# A nanobody against palmitoyl-protein hydrolase, mutation by mutation

The starting design is a nanobody that lays all three CDRs on a palmitoyl-protein hydrolase from Bilateria, possibly a single domain of it. Every structure and outcome here is a computed prediction, with no experiment behind it.

Target sequence: MCFYIYIFSPFSIDKISKVTSPVLVIHGTEDEVIDFSHGLALYERCQRPVEPLWVEGAGHNDVELYGQYLERLKQFVAHEIVNL

Starting nanobody: QVQLQESGGGLVQAGGSLRLSCAASGSISSPDLMGWYRQAPGKQRELLASIYSDKYKRYADSVKDRFTISRDNAKNTVYLQINSLKPEDTAVYYCNSKVLLSYGGREDYWGQGTQVTVSS

A model of the two together, with the target as the first chain:
Amino acid sequence: MCFYIYIFSPFSIDKISKVTSPVLVIHGTEDEVIDFSHGLALYERCQRPVEPLWVEGAGHNDVELYGQYLERLKQFVAHEIVNL
Amino acid sequence: QVQLQESGGGLVQAGGSLRLSCAASGSISSPDLMGWYRQAPGKQRELLASIYSDKYKRYADSVKDRFTISRDNAKNTVYLQINSLKPEDTAVYYCNSKVLLSYGGREDYWGQGTQVTVSS
Repeated sequence: MCFYIYIFSPFSIDKISKVTSPVLVIHGTEDEVIDFSHGLALYERCQRPVEPLWVEGAGHNDVELYGQYLERLKQFVAHEIVNL
Repeated sequence: QVQLQESGGGLVQAGGSLRLSCAASGSISSPDLMGWYRQAPGKQRELLASIYSDKYKRYADSVKDRFTISRDNAKNTVYLQINSLKPEDTAVYYCNSKVLLSYGGREDYWGQGTQVTVSS
């Protein structure tokens, strides 16, 4: 199953290096709850990243309102189904 | 394959500055992660700064006020400006490139390193 990560704590960075499945990192560039730099750190640390989605202008709770969020999730899911 | 060549290290007095360069050659053209690390004798290699594309930068807390990463995509070169140098900054500085693989995952490429020595 595909999954994505909102970055909401420093603890997630310590665990991401143990994830062996493909990882899509999505983070809003204006996140005031979890700084955007944590999204970059997750991407830097994961074993099997795919191209990340940096949602320009999005904050912590509104990334899901951007059209590019749903489109990127569809692409990620479709790609993983094809490669099963 | 990607080859990385660091330059710009040397001996400098405390308070001084250096500009490190990392020229990349080979099949690297994608907007992916490049970064600078350092390793002092007896210590683990530590990330100092990274840049995604030419836009999104991240710094270690210990250096964020003194170091600046930048990238010239036309020259396929990443720079690290290191200012207000202290003796504890003495280390070998390494350039790294993380290249995204087609089916997920990443391959790391490292340069040979450049020595920075800061005298008191």

Numbering is sequential along each chain and follows no antibody scheme. The site centres on the target helix running from F36 to E44. From CDR1, D32 and L33 meet target Y43. In CDR2, S50 and R58 make polar contacts with target E44, while Y52 and Y56 reach toward target W54. CDR3 lies along the target loop around P49. Each trial builds on the best design so far, called the reference.

## 1. L100H and G104W

In CDR3, L100 rests against target Y43, P49 and E51, while G104 only grazes the same loop. Relative to the reference, the pair is predicted to favor complex formation, and both mutations are kept.

H100 hydrogen-bonds to target Y43, and W104 spans target V50 and H79. Nearby, binder D32 lets go of target Y43, and binder Y52 moves onto target F36 and L40. The new hydrogen bond and the broad indole surface could both contribute, and this trial cannot separate them.

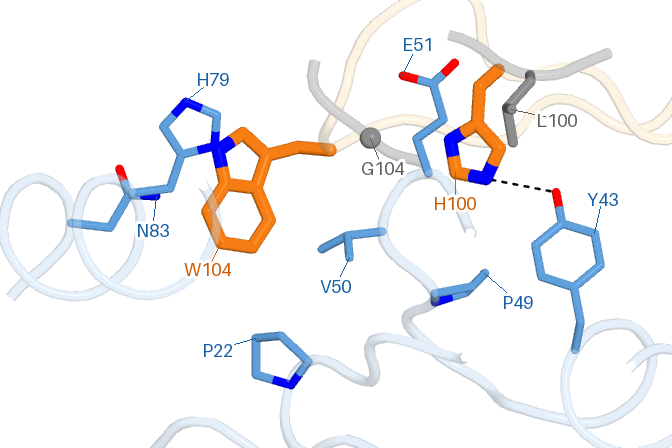
L100H and G104W near target Y43, V50, E51 and H79, with the old binder laid onto the new pose, old side chains gray, new ones orange and target residues blue. The close-ups each come from a single predicted structure, whose polar contacts are dashed; the text counts only contacts that most of the models share.

## 2. K98R

K98, at the base of CDR3, lies against target E44. With K98R, predicted affinity is diminished versus the reference, so lysine stays.

The arginine hydrogen-bonds to the backbone of target E44 in place of that packing. Since the charge is unchanged, the likely problem is shape: a flat guanidinium group may fit less well than the slender lysine.

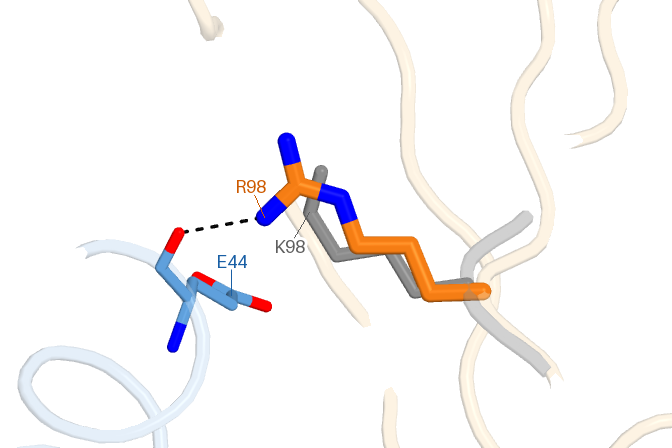
K98R beside target E44.

## 3. R106K

R106 in CDR3 hydrogen-bonds to the backbone of target Y43 and C46 and leans on target Y43 and P49. The R106K variant is modelled to be about as good a binder as the reference, which remains in place.

Lysine keeps only the contact with target P49. However, binder K98 now touches target Y43, and binder H100 bonds to the backbone of target E51, which may offset the losses.

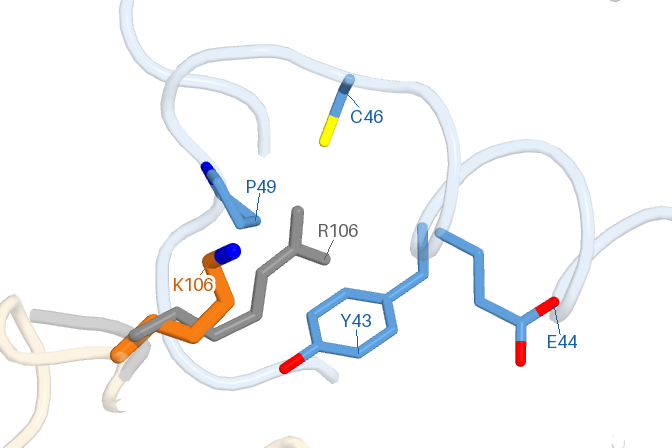
R106K with target Y43, E44, C46 and P49.

## 4. R58G

R58 in CDR2 runs along target S37 and A41 and forms a salt bridge with target E44. The computed interaction of the R58G variant loses strength against the reference, and the mutation is dropped.

Glycine scarcely reaches the helix, and binder S50 also loses its hydrogen bond to target E44. Uncovering the helix and taking two partners from the glutamate probably account for the cost.

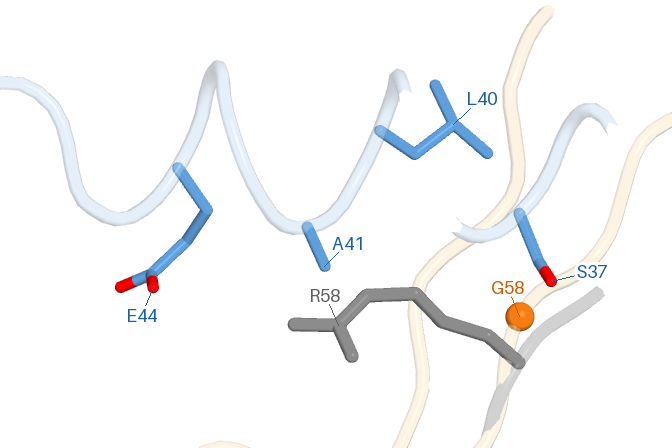
R58G facing target S37, L40, A41 and E44.

## 5. L33F and Y56S

L33 in CDR1 contacts target Y43 and E44. Y56 in CDR2 hydrogen-bonds to target T29 and E30, with its ring against target T29 and F36. If both mutations are introduced, the target is expected to find the nanobody a far looser partner, so neither is kept.

F33 has the same neighbours as the leucine, though binder K98 comes off target E44. S56 loses both the hydrogen bonds and the ring packing. That makes serine the likelier culprit, without clearing the phenylalanine.

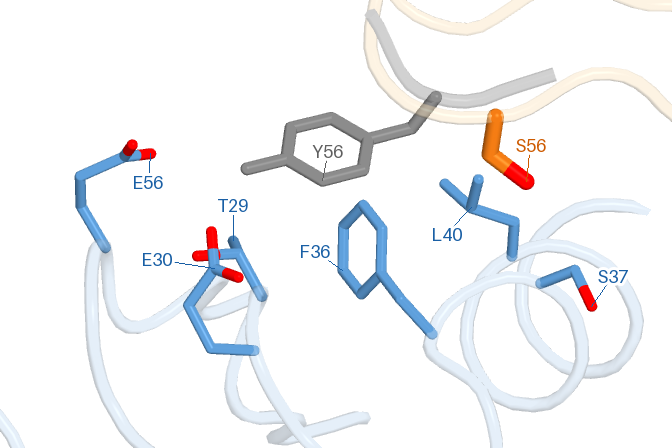
Y56S with target T29, E30, F36, S37 and L40.

## 6. Y56H

Here Y56 changes alone, with another ring offered to its target partners T29, E30 and F36. When it comes to Y56H, predicted binding gets worse, and tyrosine stays.

Histidine still sits against target T29 and F36 and bonds to the T29 backbone, but it misses target E30. Binder Y52 gains a hydrogen bond to target E56. A ring alone seems insufficient, and the reach of the tyrosine hydroxyl probably matters.

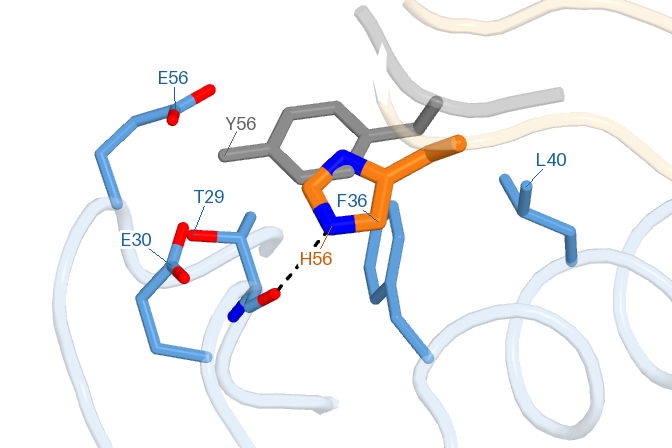
Y56H near target T29, E30, F36 and E56.

## 7. Y103K

Y103 in CDR3 covers target V50, Q75, F76 and H79, and its backbone pairs with that of target E51. Relative to the reference, Y103K seems to favor complex formation in the model, and it is carried forward.

The backbone hydrogen bond survives, and binder W104 takes over the contacts with target Q75 and F76. The adjacent aromatics may have been competing for one patch. A positive charge should also be comfortable beside target E51.

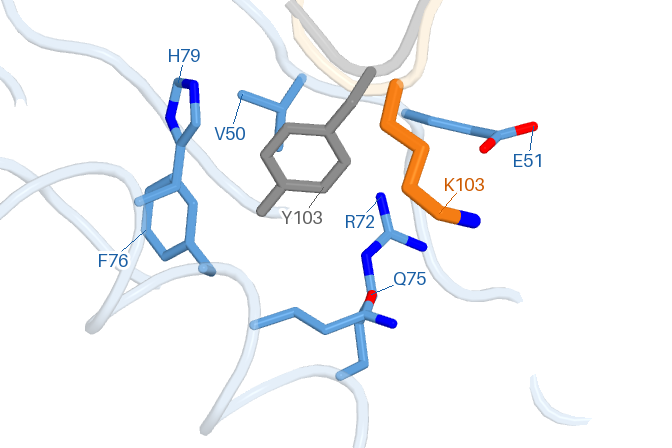
Y103K among target V50, E51, Q75, F76 and H79.

## 8. K98R alongside K103

In the updated reference, K98 lies against both target Y43 and E44. With K98R, predicted affinity is sharply diminished, and the mutation is set aside.

Arginine again bonds to the backbone of target E44, and this time the nanobody shifts. Binder Y56 loses its bond to target E30, and binder Y52 leaves target F36 for target Y43 and P52. The larger head group apparently cannot be housed without disturbing contacts as far away as CDR2.

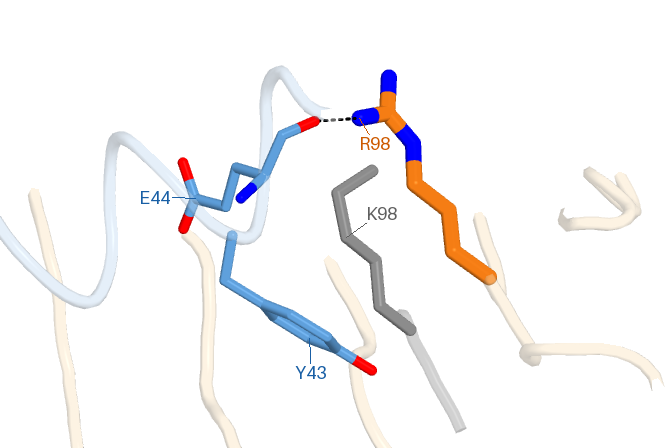
K98R beside target Y43 and E44.

## 9. W104G and R106G

W104 covers target V50, Q75, F76 and H79, while R106 holds the target backbone at Y43 and C46. The double glycine variant is predicted to be a worse binder than the reference and is not kept.

G104 makes no lasting contact, and G106 merely brushes target Q47 and P49. The nanobody moves, and its H100 loses the bond to target Y43. Lost packing and a more flexible CDR3 are both plausible causes, with each mutation's share unknown.

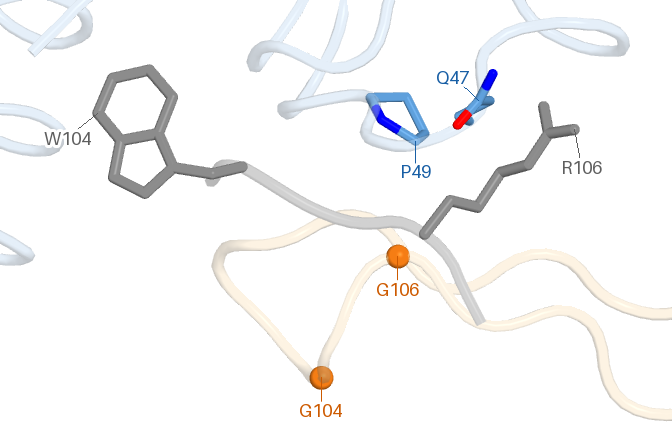
R106G and W104G with target Q47 and P49, the old binder laid onto the new pose.

## 10. S50L

S50 in CDR2 hydrogen-bonds to target E44. The modelled interaction of the S50L variant gains strength over the reference, and this design becomes the new reference.

Leucine settles against target L40 and E44. The glutamate loses its salt bridge to binder R58 but acquires framework partners: Y37 hydrogen-bonds to it, and both Y37 and L47 press against it. The gain probably comes from covering nonpolar helix surface while the carboxylate still has a polar partner.

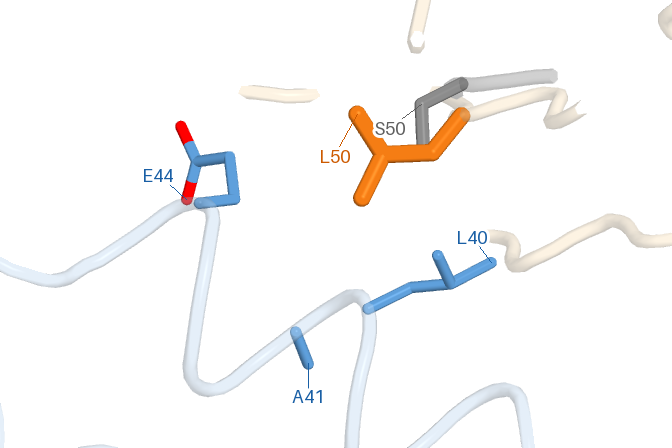
S50L against target L40, A41 and E44.

## 11. L50P and K103S

L50 contacts target L40 and E44. K103 now forms a salt bridge with target E51 and touches target Q75, while its backbone bonds to target E51 and R72. With both mutations built in, the target is predicted to find a much looser partner, and the reference stands.

Proline has no stable contact with the target and may distort its own strand. Serine preserves the backbone bonds but replaces the salt bridge with a hydrogen bond. Proline looks the more damaging, although both could contribute.

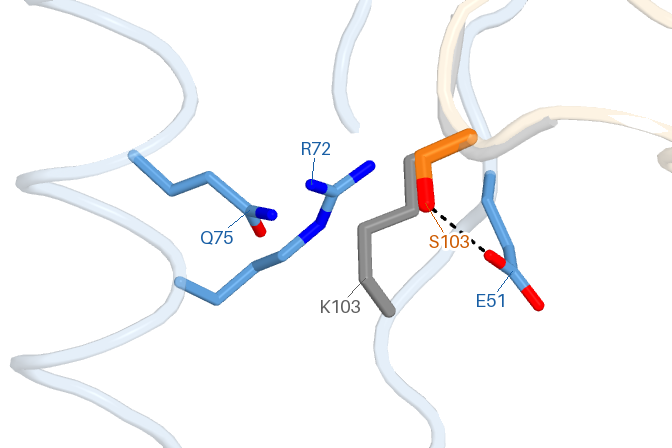
K103S with target E51, R72 and Q75.

## 12. R58Q and R106W

R58 now bonds to the backbone of target S37 and lies along target S37 and A41. R106 bonds to the backbone of target Y43 and E44. For this pair, computed binding gets far worse, so both arginines stay.

Q58 keeps the helix packing, and W106 rests on target R48 and P49, but neither makes those backbone bonds. Their loss may explain the result, as may the removal of two positive charges near an acidic residue.

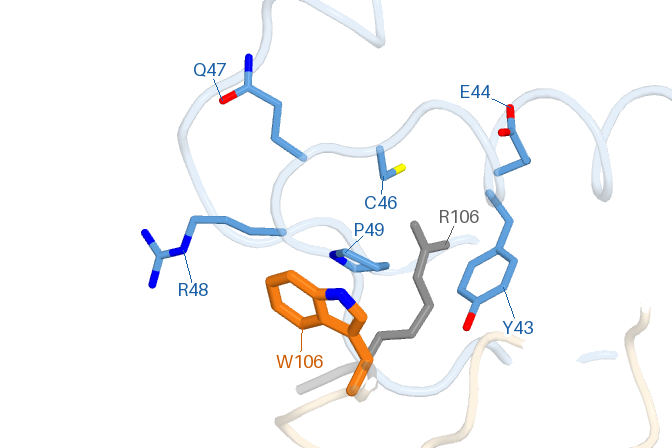
R106W near target Y43, E44, R48 and P49.

## 13. H100I

H100 nestles among target Y43, V50, E51 and P52, hydrogen-bonding to the Y43 side chain and the E51 backbone. Relative to the reference, H100I is predicted to disfavor complex formation, and histidine is retained.

Isoleucine touches only target E51 and P52, and its side chain cannot hydrogen-bond. Binder K98, W104 and R106 lose contacts too, suggesting that the polar ring helps seat the rest of CDR3.

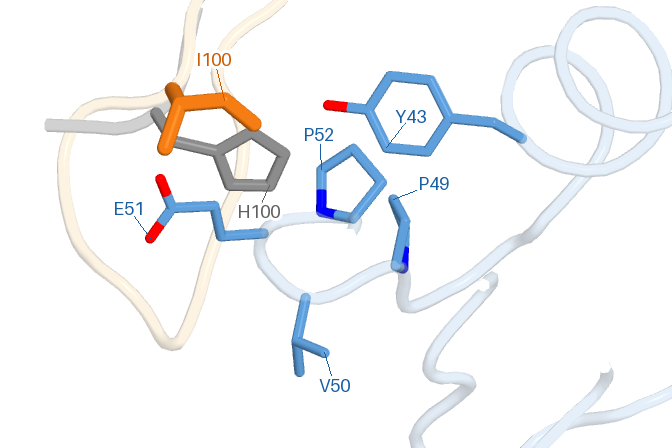
H100I among target Y43, V50, E51 and P52.

## 14. R58W

R58 covers target S37 and A41 and bonds to the S37 backbone. With R58W, predicted affinity is roughly retained, and the reference is unchanged.

Tryptophan covers the same residues without the hydrogen bond, while binder R106 adds contacts with target E44 and C46. Taken with the earlier glycine result, this suggests that covering the helix matters more than charge here, at least now that the salt bridge is gone.

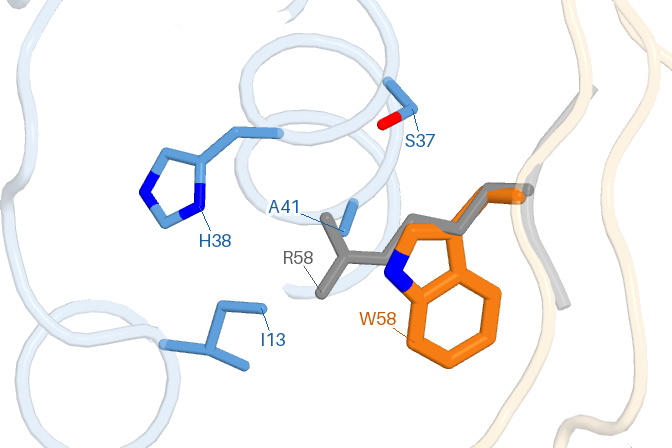
R58W with target I13, S37, H38 and A41.

## 15. Y52R

Y52 in CDR2 sits on a hydrophobic patch formed by target F36, L40 and W54. The Y52R variant is expected to be about as good a binder as the reference and is not adopted.

Arginine lies across the same patch and adds a salt bridge to target E56. Its long chain evidently can stand in for the ring, while the cost of stripping water from the charges may cancel the benefit of pairing them.

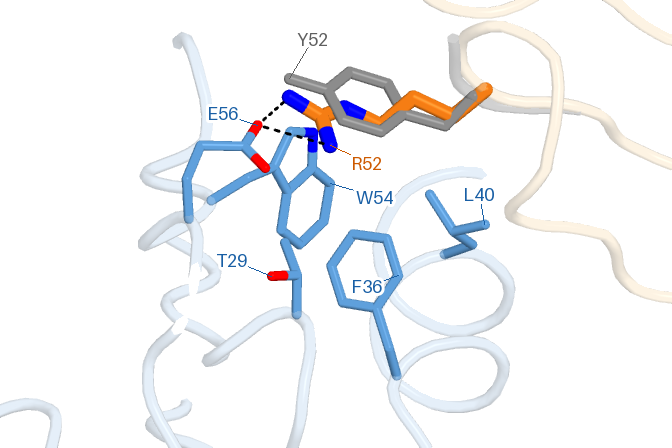
Y52R over target F36, L40, W54 and E56.

## 16. G105S

G105 in CDR3 makes only glancing contact with target P49. The modelled interaction of the G105S variant keeps about the strength of the reference, and glycine stays.

Serine is just as peripheral, and binder H100 loses its contact with target P52 at no clear cost. A small side chain seems to have little to do here.

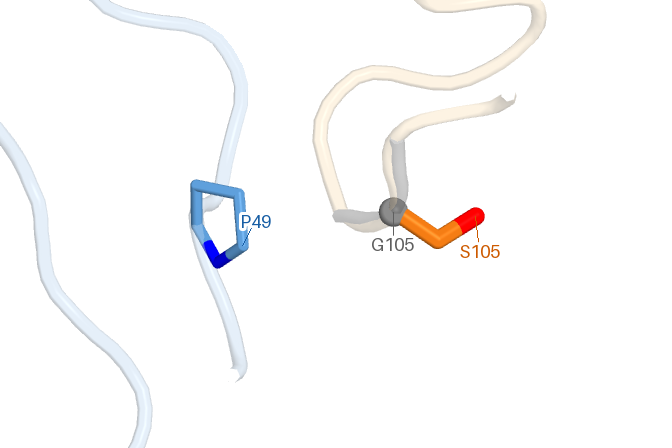
G105S beside target P49.

## 17. L50Q and K55V

L50 rests on target L40 and E44, whereas K55, also in CDR2, hardly reaches target E30. If both are replaced, the target is expected to find the nanobody a far looser partner, and the pair is discarded.

Glutamine hydrogen-bonds to target E44 but gives up the leucine's packing, and valine finds no steady partner. Binder R58 and R106 each lose a bond to the target backbone, although binder K98 gains a salt bridge to target E44. Lost nonpolar contact at position 50 is the likelier cause, but an effect of K55V cannot be excluded.

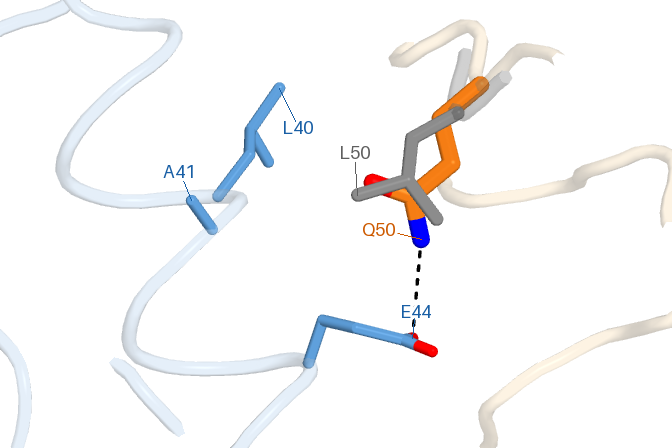
L50Q facing target L40, A41 and E44.

## 18. L50S and W104G

These mutations restore two starting residues, removing L50 from target L40 and E44, and W104 from target V50, Q75, F76 and H79. With this pair, predicted binding gets much worse, and the reference holds.

Serine recovers its hydrogen bond to target E44, glycine makes no persistent contact, and the nanobody repositions. Framework Y37 and L47 both leave target E44. Giving up two separate areas of packing probably outweighs the contacts regained around target Y43.

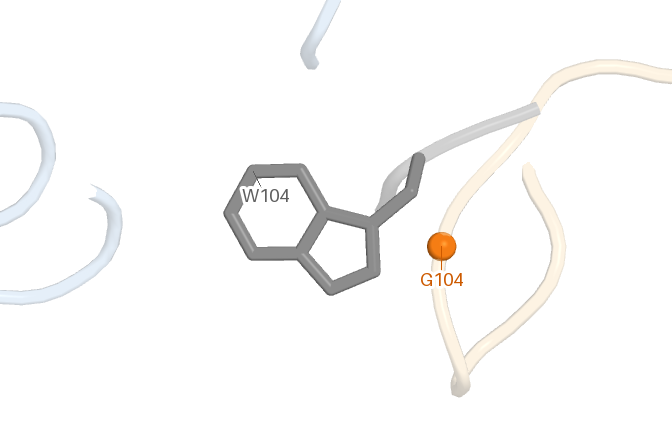
W104G with the old binder laid onto the new pose and no target residue close enough to be drawn.

## 19. L50F and R106M

L50 lies on target L40 and E44, and R106 bonds to the target backbone at Y43 and E44 while touching target P49. Relative to the reference, the pair is computed to disfavor complex formation, so neither mutation is kept.

Phenylalanine extends to target A41, but binder Y37 loses its packing against target E44, and binder Y56 its packing against target T29. Methionine retains only target P49. Crowding by the ring, loss of the arginine's charge and bonds, or both could be responsible.

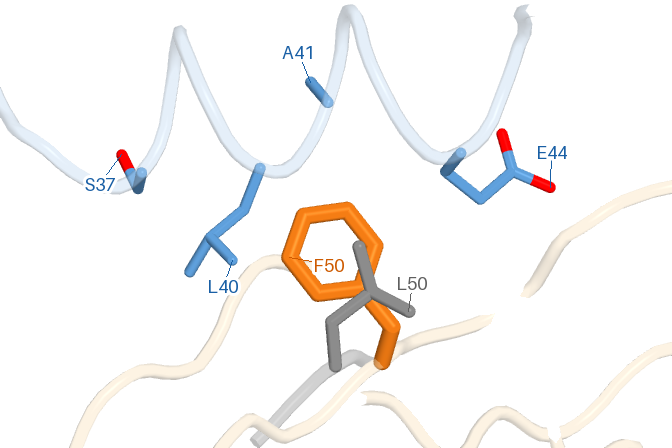
L50F against target S37, L40, A41 and E44.

## The final design and what the target wants

The best design is the one from trial 10, carrying S50L, L100H, Y103K and G104W. It is predicted to bind far better than the start, and its interface is modelled with confidence.

Final nanobody: QVQLQESGGGLVQAGGSLRLSCAASGSISSPDLMGWYRQAPGKQRELLALIYSDKYKRYADSVKDRFTISRDNAKNTVYLQINSLKPEDTAVYYCNSKVHLSKWGREDYWGQGTQVTVSS

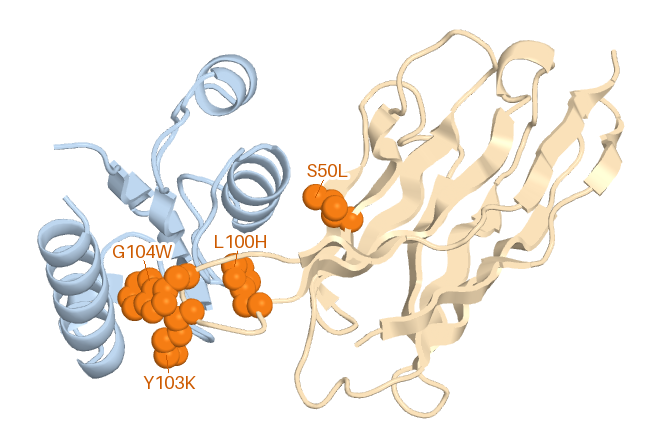
The whole final complex, with the target pale blue, the binder pale orange and the side chains that differ from the start as orange spheres.

Along the target helix bearing L40, Y43 and E44, the predictions favor nonpolar cover with well-placed polar partners. That means leucine at binder position 50, framework Y37 to hydrogen-bond with the glutamate, and a slender lysine at 98. At one edge, tyrosine at binder position 56 supplies both a ring for target F36 and a hydroxyl for target E30.

In CDR3, they favor a hydrogen-bonding histidine at 100 and lysine over tyrosine at 103, beside target E51. Tryptophan at 104 covers the target patch of V50, Q75, F76 and H79. It appears important, though it is never changed alone.

Other binder positions allow some freedom: 52 and 58 accept a long or aromatic side chain that preserves packing, 105 accepts serine, and 106 accepts lysine. The single mutations argue against arginine at 98, glycine at 58, histidine at 56 and isoleucine at 100. With less certainty, because the evidence comes from paired mutations, the predictions also discourage proline, glutamine or phenylalanine at 50, serine at 56, glycine at 104 and an uncharged residue at 106.